# Mutating a nanobody against an RNase H type-1 domain

The target is an RNase H type-1 domain-containing protein from unclassified Candidatus Omnitrophota: MKNKRVEIYIDGGSRGNPGPAGIGVVILDERGKKIKDIAKYIGETTNNIAEYNALLYGLEEALIIRADEILINMDSELVAKQLSGDYRVKDSNIKPLFERALNMLKSFKGFEIKHIKREKNKEADKLVNKAINLASLI

The starting binder is a nanobody (VHH): EVQLVESGGGLVQPGGSLRLSCAASGFNFFIASMSWVRQAPGKGLEWIGRIENNNSVKYNPSLQSLVTISRDNSKNTLYLQMNSLRAEDTATYYCARHTLESGGLDYWGQGTTVTVSS

The site includes the target's strand from Gly110 to His115, its helical residues Ala80 to Ser84, Leu102 and Lys106, and its loop residue Asp86. Numbering runs sequentially along each chain, with no antibody scheme.

All structures and binding effects here are model predictions, so experiments might show otherwise. Each design mutates the parent sequence, meaning the best nanobody so far.

## Design 1

Asn53 in CDR2 rests against target Phe111 and hydrogen-bonds to its backbone. Leu100 in CDR3 touches target Ala80 and Ile113 and pairs backbones with His115. In the model, do Asn53 to Leu and Leu100 to Gln tighten or loosen the complex?

They loosen it, so the parent sequence stays. No reliable pose emerges. Leucine cannot form a side-chain hydrogen bond, and glutamine brings polarity to a nonpolar patch, so either could be responsible.

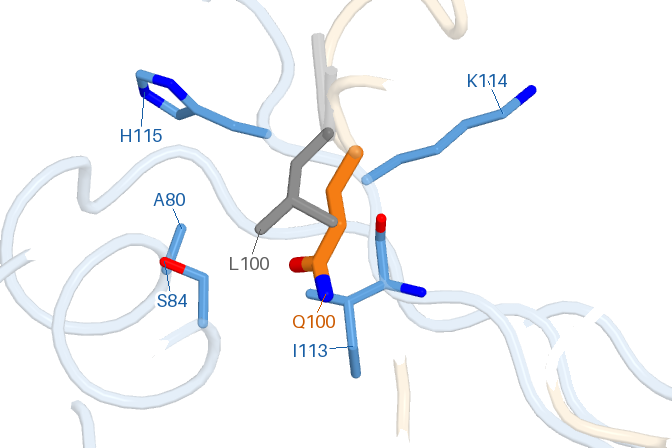
Leu100 to Gln, overlaid on the parent's pose, with the old side chain gray, the new one orange, and target residues including Ala80, Ile113 and His115 blue. The close-ups each come from a single predicted structure, whose polar contacts are dashed; the text goes by what most predictions agree on, which may be fewer bonds.

## Design 2

Asn55 and Ser56 in CDR2 have no lasting target contact. With Asn55 to Gly and Ser56 to Arg, would binding be weaker or stronger?

Stronger, the model predicts, and both mutations carry forward. Gly55 still makes no steady contact, while Arg56 forms a salt bridge with target Glu69. That attraction plausibly outweighs repulsion from nearby target Arg5, though glycine may also ease the loop's turn.

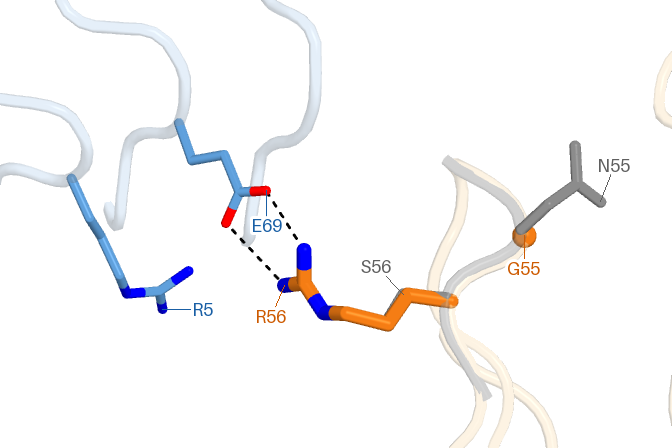
Ser56 to Arg and Asn55 to Gly, with target Arg5 and Glu69.

## Design 3

Asn28 in CDR1 hydrogen-bonds to the backbone of target Leu83 and lies against Ser84, backbone bonded to backbone. Leu100 touches target Ala80 and Ile113. Can we order Asn28 to Lys with Leu100 to Trp without worrying about losing binding?

No, predicted binding drops sharply, and neither is kept. The model cannot place this variant reliably. Lysine may forfeit the amide's hydrogen bond, and tryptophan may crowd its patch, but their effects are not separated.

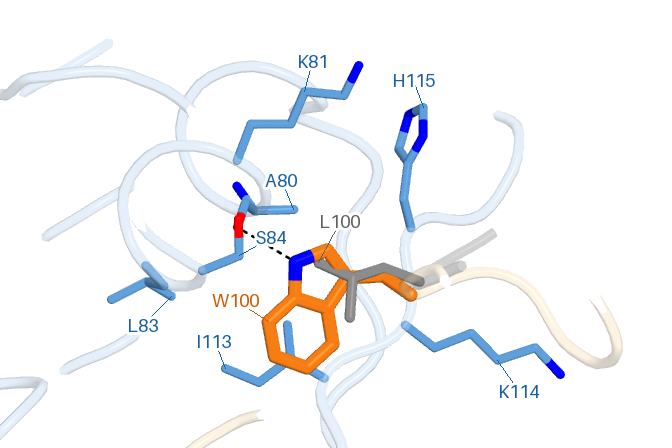
Leu100 to Trp, with target Ala80, Ser84 and Ile113.

## Design 4

Asn53 holds the backbone of target Phe111. Does Asn53 to Trp favour or disfavour binding?

It strongly disfavours predicted binding and is dropped. No dependable pose is found. A bulky indole probably cannot fit where the small amide meets the target's strand.

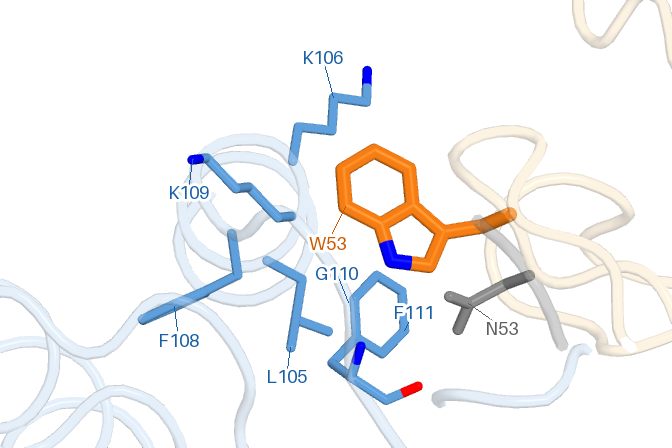
Asn53 to Trp, with target Lys109, Gly110 and Phe111.

## Design 5

Ile31 in CDR1 touches target Leu102, Phe111 and Ile113, while Leu100 touches target Ala80 and Ile113. If we introduce Ile31 to Val and Leu100 to Met, should we expect improvement?

Yes, improvement is predicted, and both join the parent sequence. Val31 retains only target Phe111. Met100 keeps leucine's contacts, including the backbone bond to target His115, and adds target Ser84. Its longer, flexible side chain may follow the surface better, although the gain belongs to the pair.

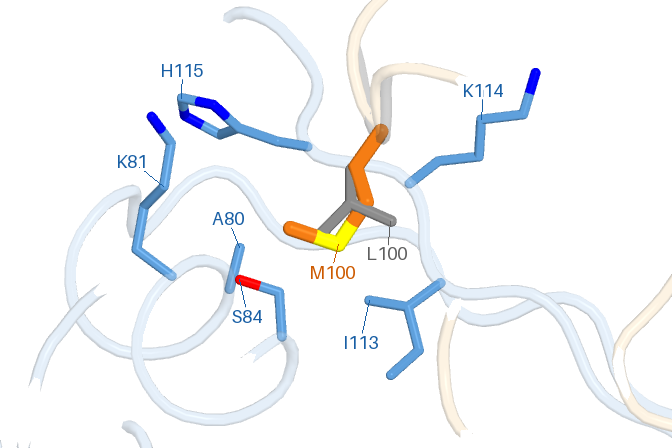
Leu100 to Met, with target Ala80, Ser84, Ile113 and His115.

## Design 6

Asn53 bonds to target Phe111, and Met100 covers target Ala80, Ser84 and Ile113. Do Asn53 to Gln and Met100 to His reduce affinity?

Yes, predicted affinity falls steeply, and the parent sequence stands. The variant has no trustworthy pose. A longer amide and a rigid, polar ring could each disturb the fit.

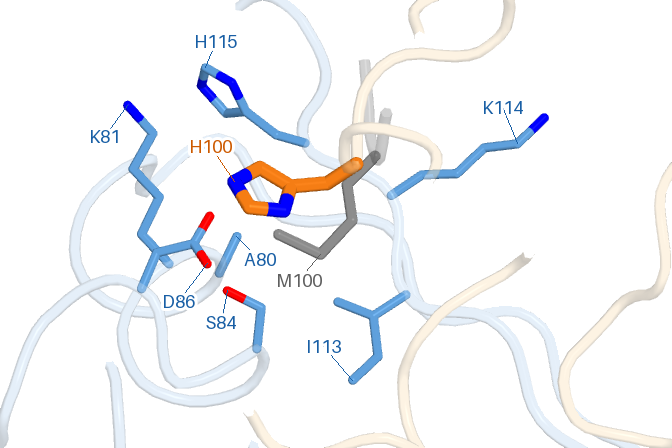
Met100 to His, with target Ala80, Ser84 and Ile113.

## Design 7

Asn53 lies against an aromatic residue, target Phe111. Does Asn53 to Phe tighten or loosen the modelled complex?

It loosens it greatly, so asparagine stays. The binding geometry is unresolved. Phenylalanine adds bulk and cannot hydrogen-bond through its side chain, which an aromatic neighbour apparently does not offset.

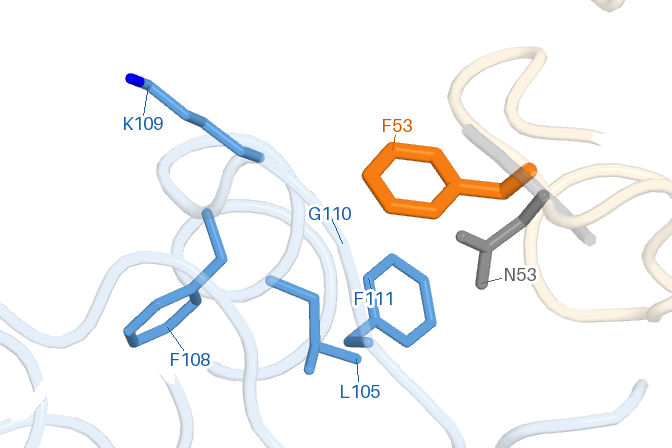
Asn53 to Phe, with target Gly110 and Phe111.

## Design 8

Asn28 bonds to the backbones of target Leu83 and Ser84. Would the Asn28 to Pro variant bind more weakly than the parent sequence, or more strongly?

Far more weakly, by prediction, and it is discarded. No convincing pose appears. Proline lacks both a backbone NH and a side-chain amide, and it constrains the loop, so those bonds are probably disrupted.

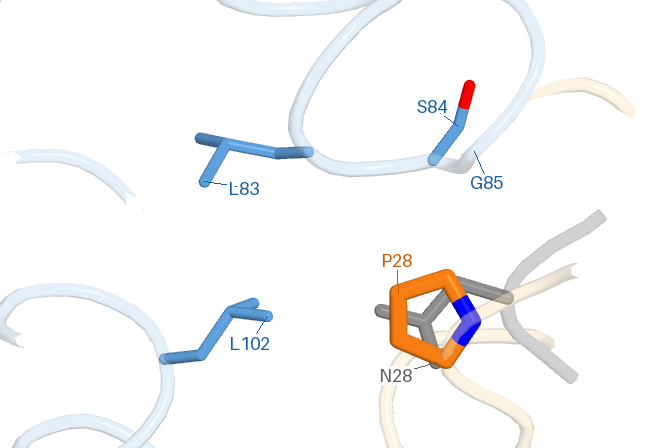
Asn28 to Pro, with target Leu83 and Ser84.

## Design 9

Phe30 in CDR1 leans on target Lys106 and Phe111. Asn54 in CDR2 touches target Gly110 and bonds to the backbone of Lys109. Can we order Phe30 to Glu with Asn54 to Glu without risking binding?

No, a large loss is predicted, and neither carries forward. The pose is uncertain. Nearby target lysines apparently cannot compensate for lost aromatic packing, a lost hydrogen-bond donor, or both.

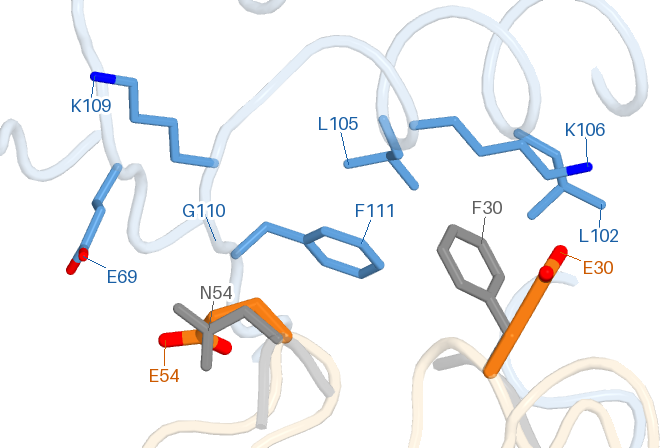
Phe30 to Glu and Asn54 to Glu, overlaid on the parent's pose, with target Lys106, Lys109, Gly110 and Phe111.

## Design 10

Asn28 holds target Leu83 and Ser84. Glu101 in CDR3 touches and hydrogen-bonds to target His115, but sits near the like charge of target Glu77. Do Asn28 to Gly and Glu101 to Arg favour or disfavour binding?

They heavily disfavour it in the model and are set aside. No clear pose results. Both mutations may sacrifice hydrogen bonds, outweighing any relief of charge repulsion.

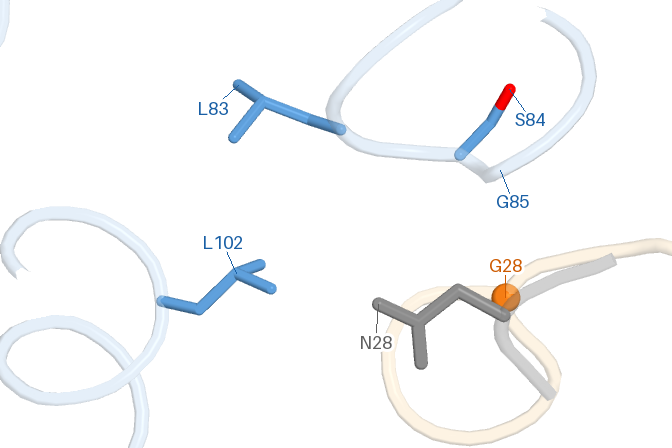
Asn28 to Gly, overlaid on the parent's pose, with target Leu83, Ser84 and Gly85.

## Design 11

Asn53 offers its amide to the backbone of target Phe111. If we introduce Asn53 to Gln alone, should the binder improve?

No, expect a large decline, so the parent sequence stays. Gln53 keeps the bond and packing with target Phe111 and also touches Gly110, so the contacts do not explain the loss. Its extra length may strain the fit. This mutation could by itself account for design 6.

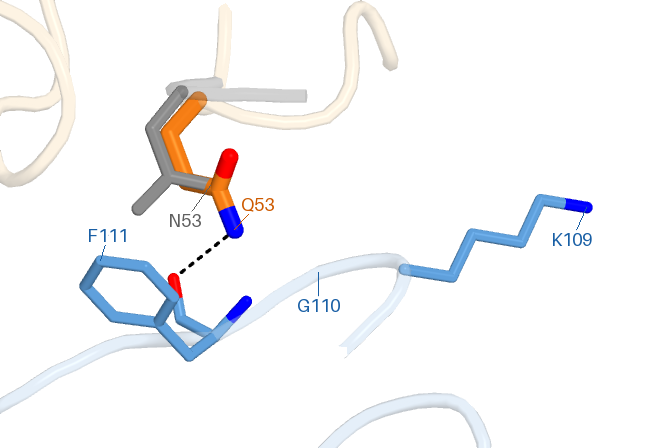
Asn53 to Gln, with target Lys109, Gly110 and Phe111.

## Design 12

Glu101 bonds to target His115, close to target Glu77. Does Glu101 to Phe reduce affinity?

Yes, computed affinity decreases greatly, and glutamate is retained. The model finds no reliable arrangement. The polar contact seems worth more than removing the repulsion, though the ring's bulk may also matter.

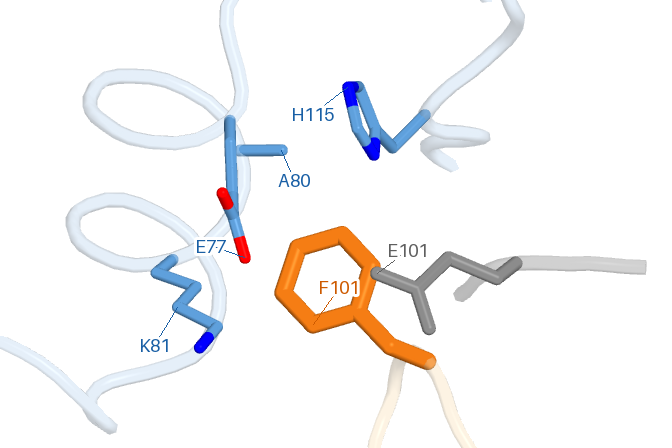
Glu101 to Phe, with target Glu77 and His115.

## Design 13

Met100 spans target Ala80, Ser84 and Ile113. Does Met100 to Ser tighten or loosen the modelled complex?

It loosens it severely, so methionine stays. No firm pose is obtained. Serine could still pair backbones with target His115, but is probably too short and polar to fill the space between helix and strand.

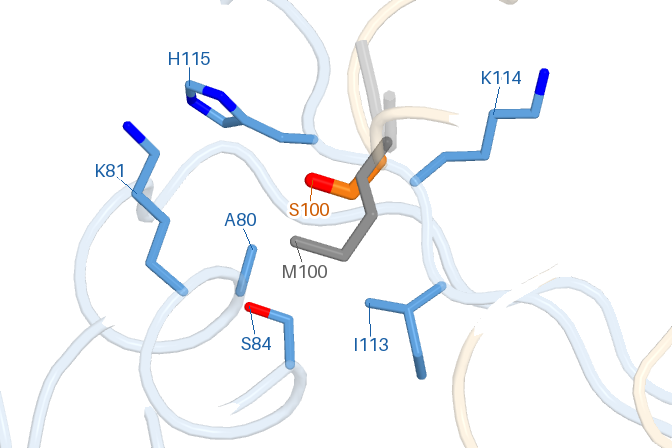
Met100 to Ser, with target Ala80, Ser84, Ile113 and His115.

## Design 14

Phe27 in CDR1 only grazes target Ser84, Gly85 and Asp86, and Val31 touches target Phe111. With Phe27 to Leu and Val31 to Ile, would binding be weaker or stronger?

Probably neither: predicted binding is roughly equal, and the parent sequence is unchanged. Leu27 brushes target Ser84 and Gly85. Ile31 regains target Leu102 and Ile113, and the nanobody's Phe30 also reaches Leu102. Either the added packing brings little or the mutations offset each other.

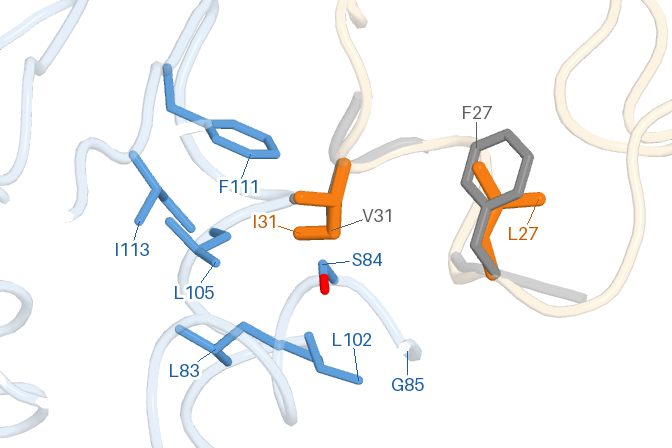
Val31 to Ile and Phe27 to Leu, with target Ser84, Leu102, Phe111 and Ile113.

## Design 15

Ala32 in CDR1 makes no consistent target contact. Can we order Ala32 to Met without fear of losing binding?

Yes, binding is predicted to improve, and the mutation is kept. Met32 reaches target Ser84, likely filling space that alanine leaves empty.

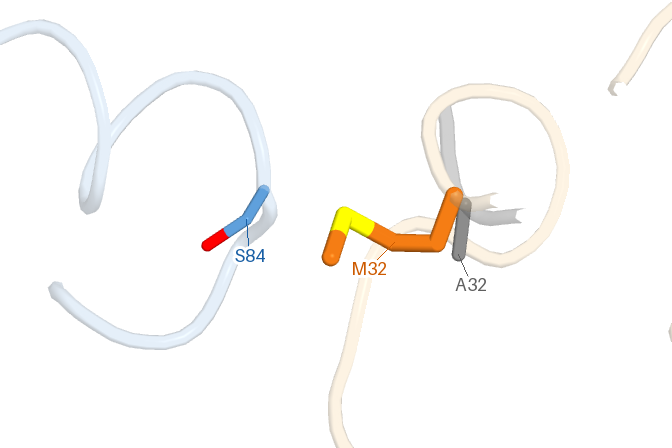
Ala32 to Met, with target Ser84.

## Design 16

Ser33 in CDR1 has no stable partner on the target. Does Ser33 to Phe favour or disfavour binding?

It favours predicted binding and enters the parent sequence. Phe33 lies against target Glu112, while the nanobody's Arg50 loses its salt bridge to that residue. The ring's packing may be worth more, since salt bridges often contribute little when water competes for the charges.

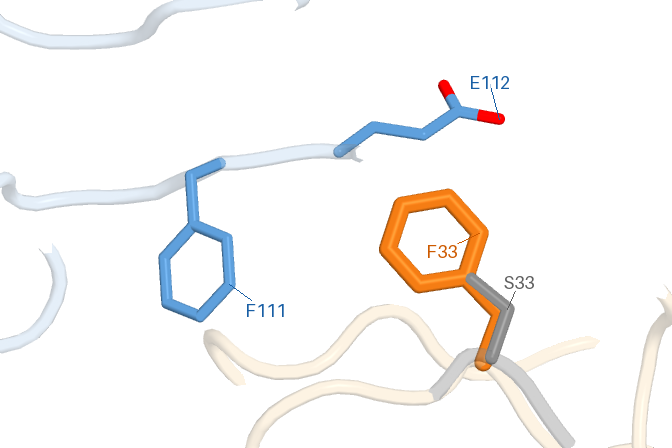
Ser33 to Phe, with target Phe111 and Glu112.

## Design 17

Phe33 rests on target Glu112. If we introduce Phe33 to Met, should we expect improvement?

No, a decline is predicted, and phenylalanine stays. Met33 still touches target Glu112, but the nanobody's Val31 loses a contact it has with target Ser84 in the parent. The rigid ring may hold CDR1 in place better.

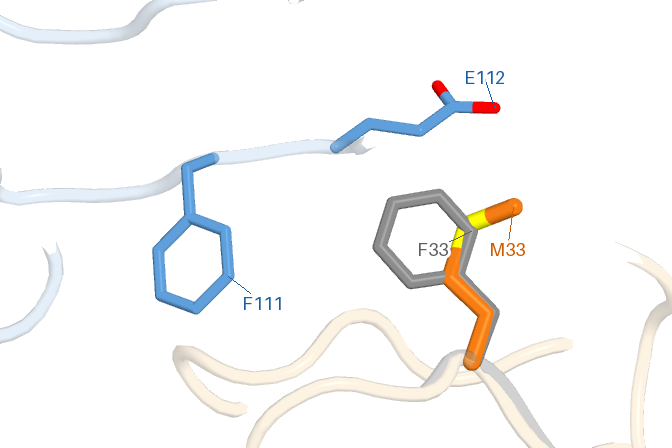
Phe33 to Met, with target Phe111 and Glu112.

## What this target wants

Design 16 is the best overall. It carries Ile31 to Val, Ala32 to Met, Ser33 to Phe, Asn55 to Gly, Ser56 to Arg and Leu100 to Met. Its interface is confidently modelled, and its predicted binding is far better than the starting nanobody's.

Its sequence is: EVQLVESGGGLVQPGGSLRLSCAASGFNFFVMFMSWVRQAPGKGLEWIGRIENNGRVKYNPSLQSLVTISRDNSKNTLYLQMNSLRAEDTATYYCARHTMESGGLDYWGQGTTVTVSS

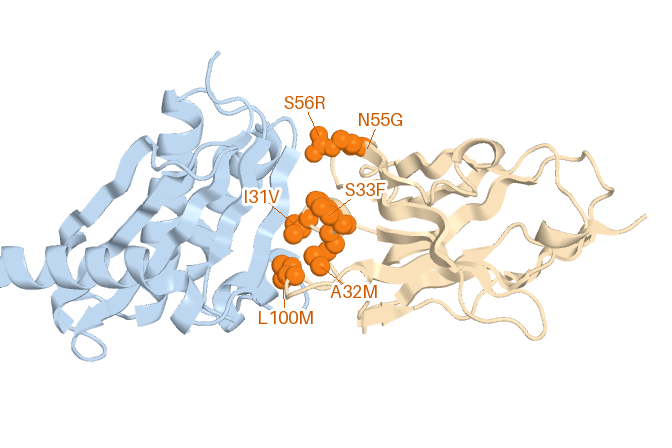
The final complex, with the target pale blue, the nanobody pale orange, and side chains that differ from the start as orange spheres.

The predictions favour short amides where the binder meets target backbone: Asn28 at target Leu83 and Ser84, and especially Asn53 at target Phe111. They also favour a flexible hydrophobic residue at binder position 100, between helix and strand, and Glu101 as a polar partner for target His115. The binder's Phe30 and Asn54 look worth keeping, though they are only tested together.

Around this core, the predictions favour extending binder side chains that lack a partner: methionine at 32, an aromatic ring at 33, and, alongside Gly55, arginine at 56 facing target Glu69. They argue against enlarging binder residue 53, even to glutamine, and against proline at 28, serine at 100, phenylalanine at 101, or paired glutamates at 30 and 54.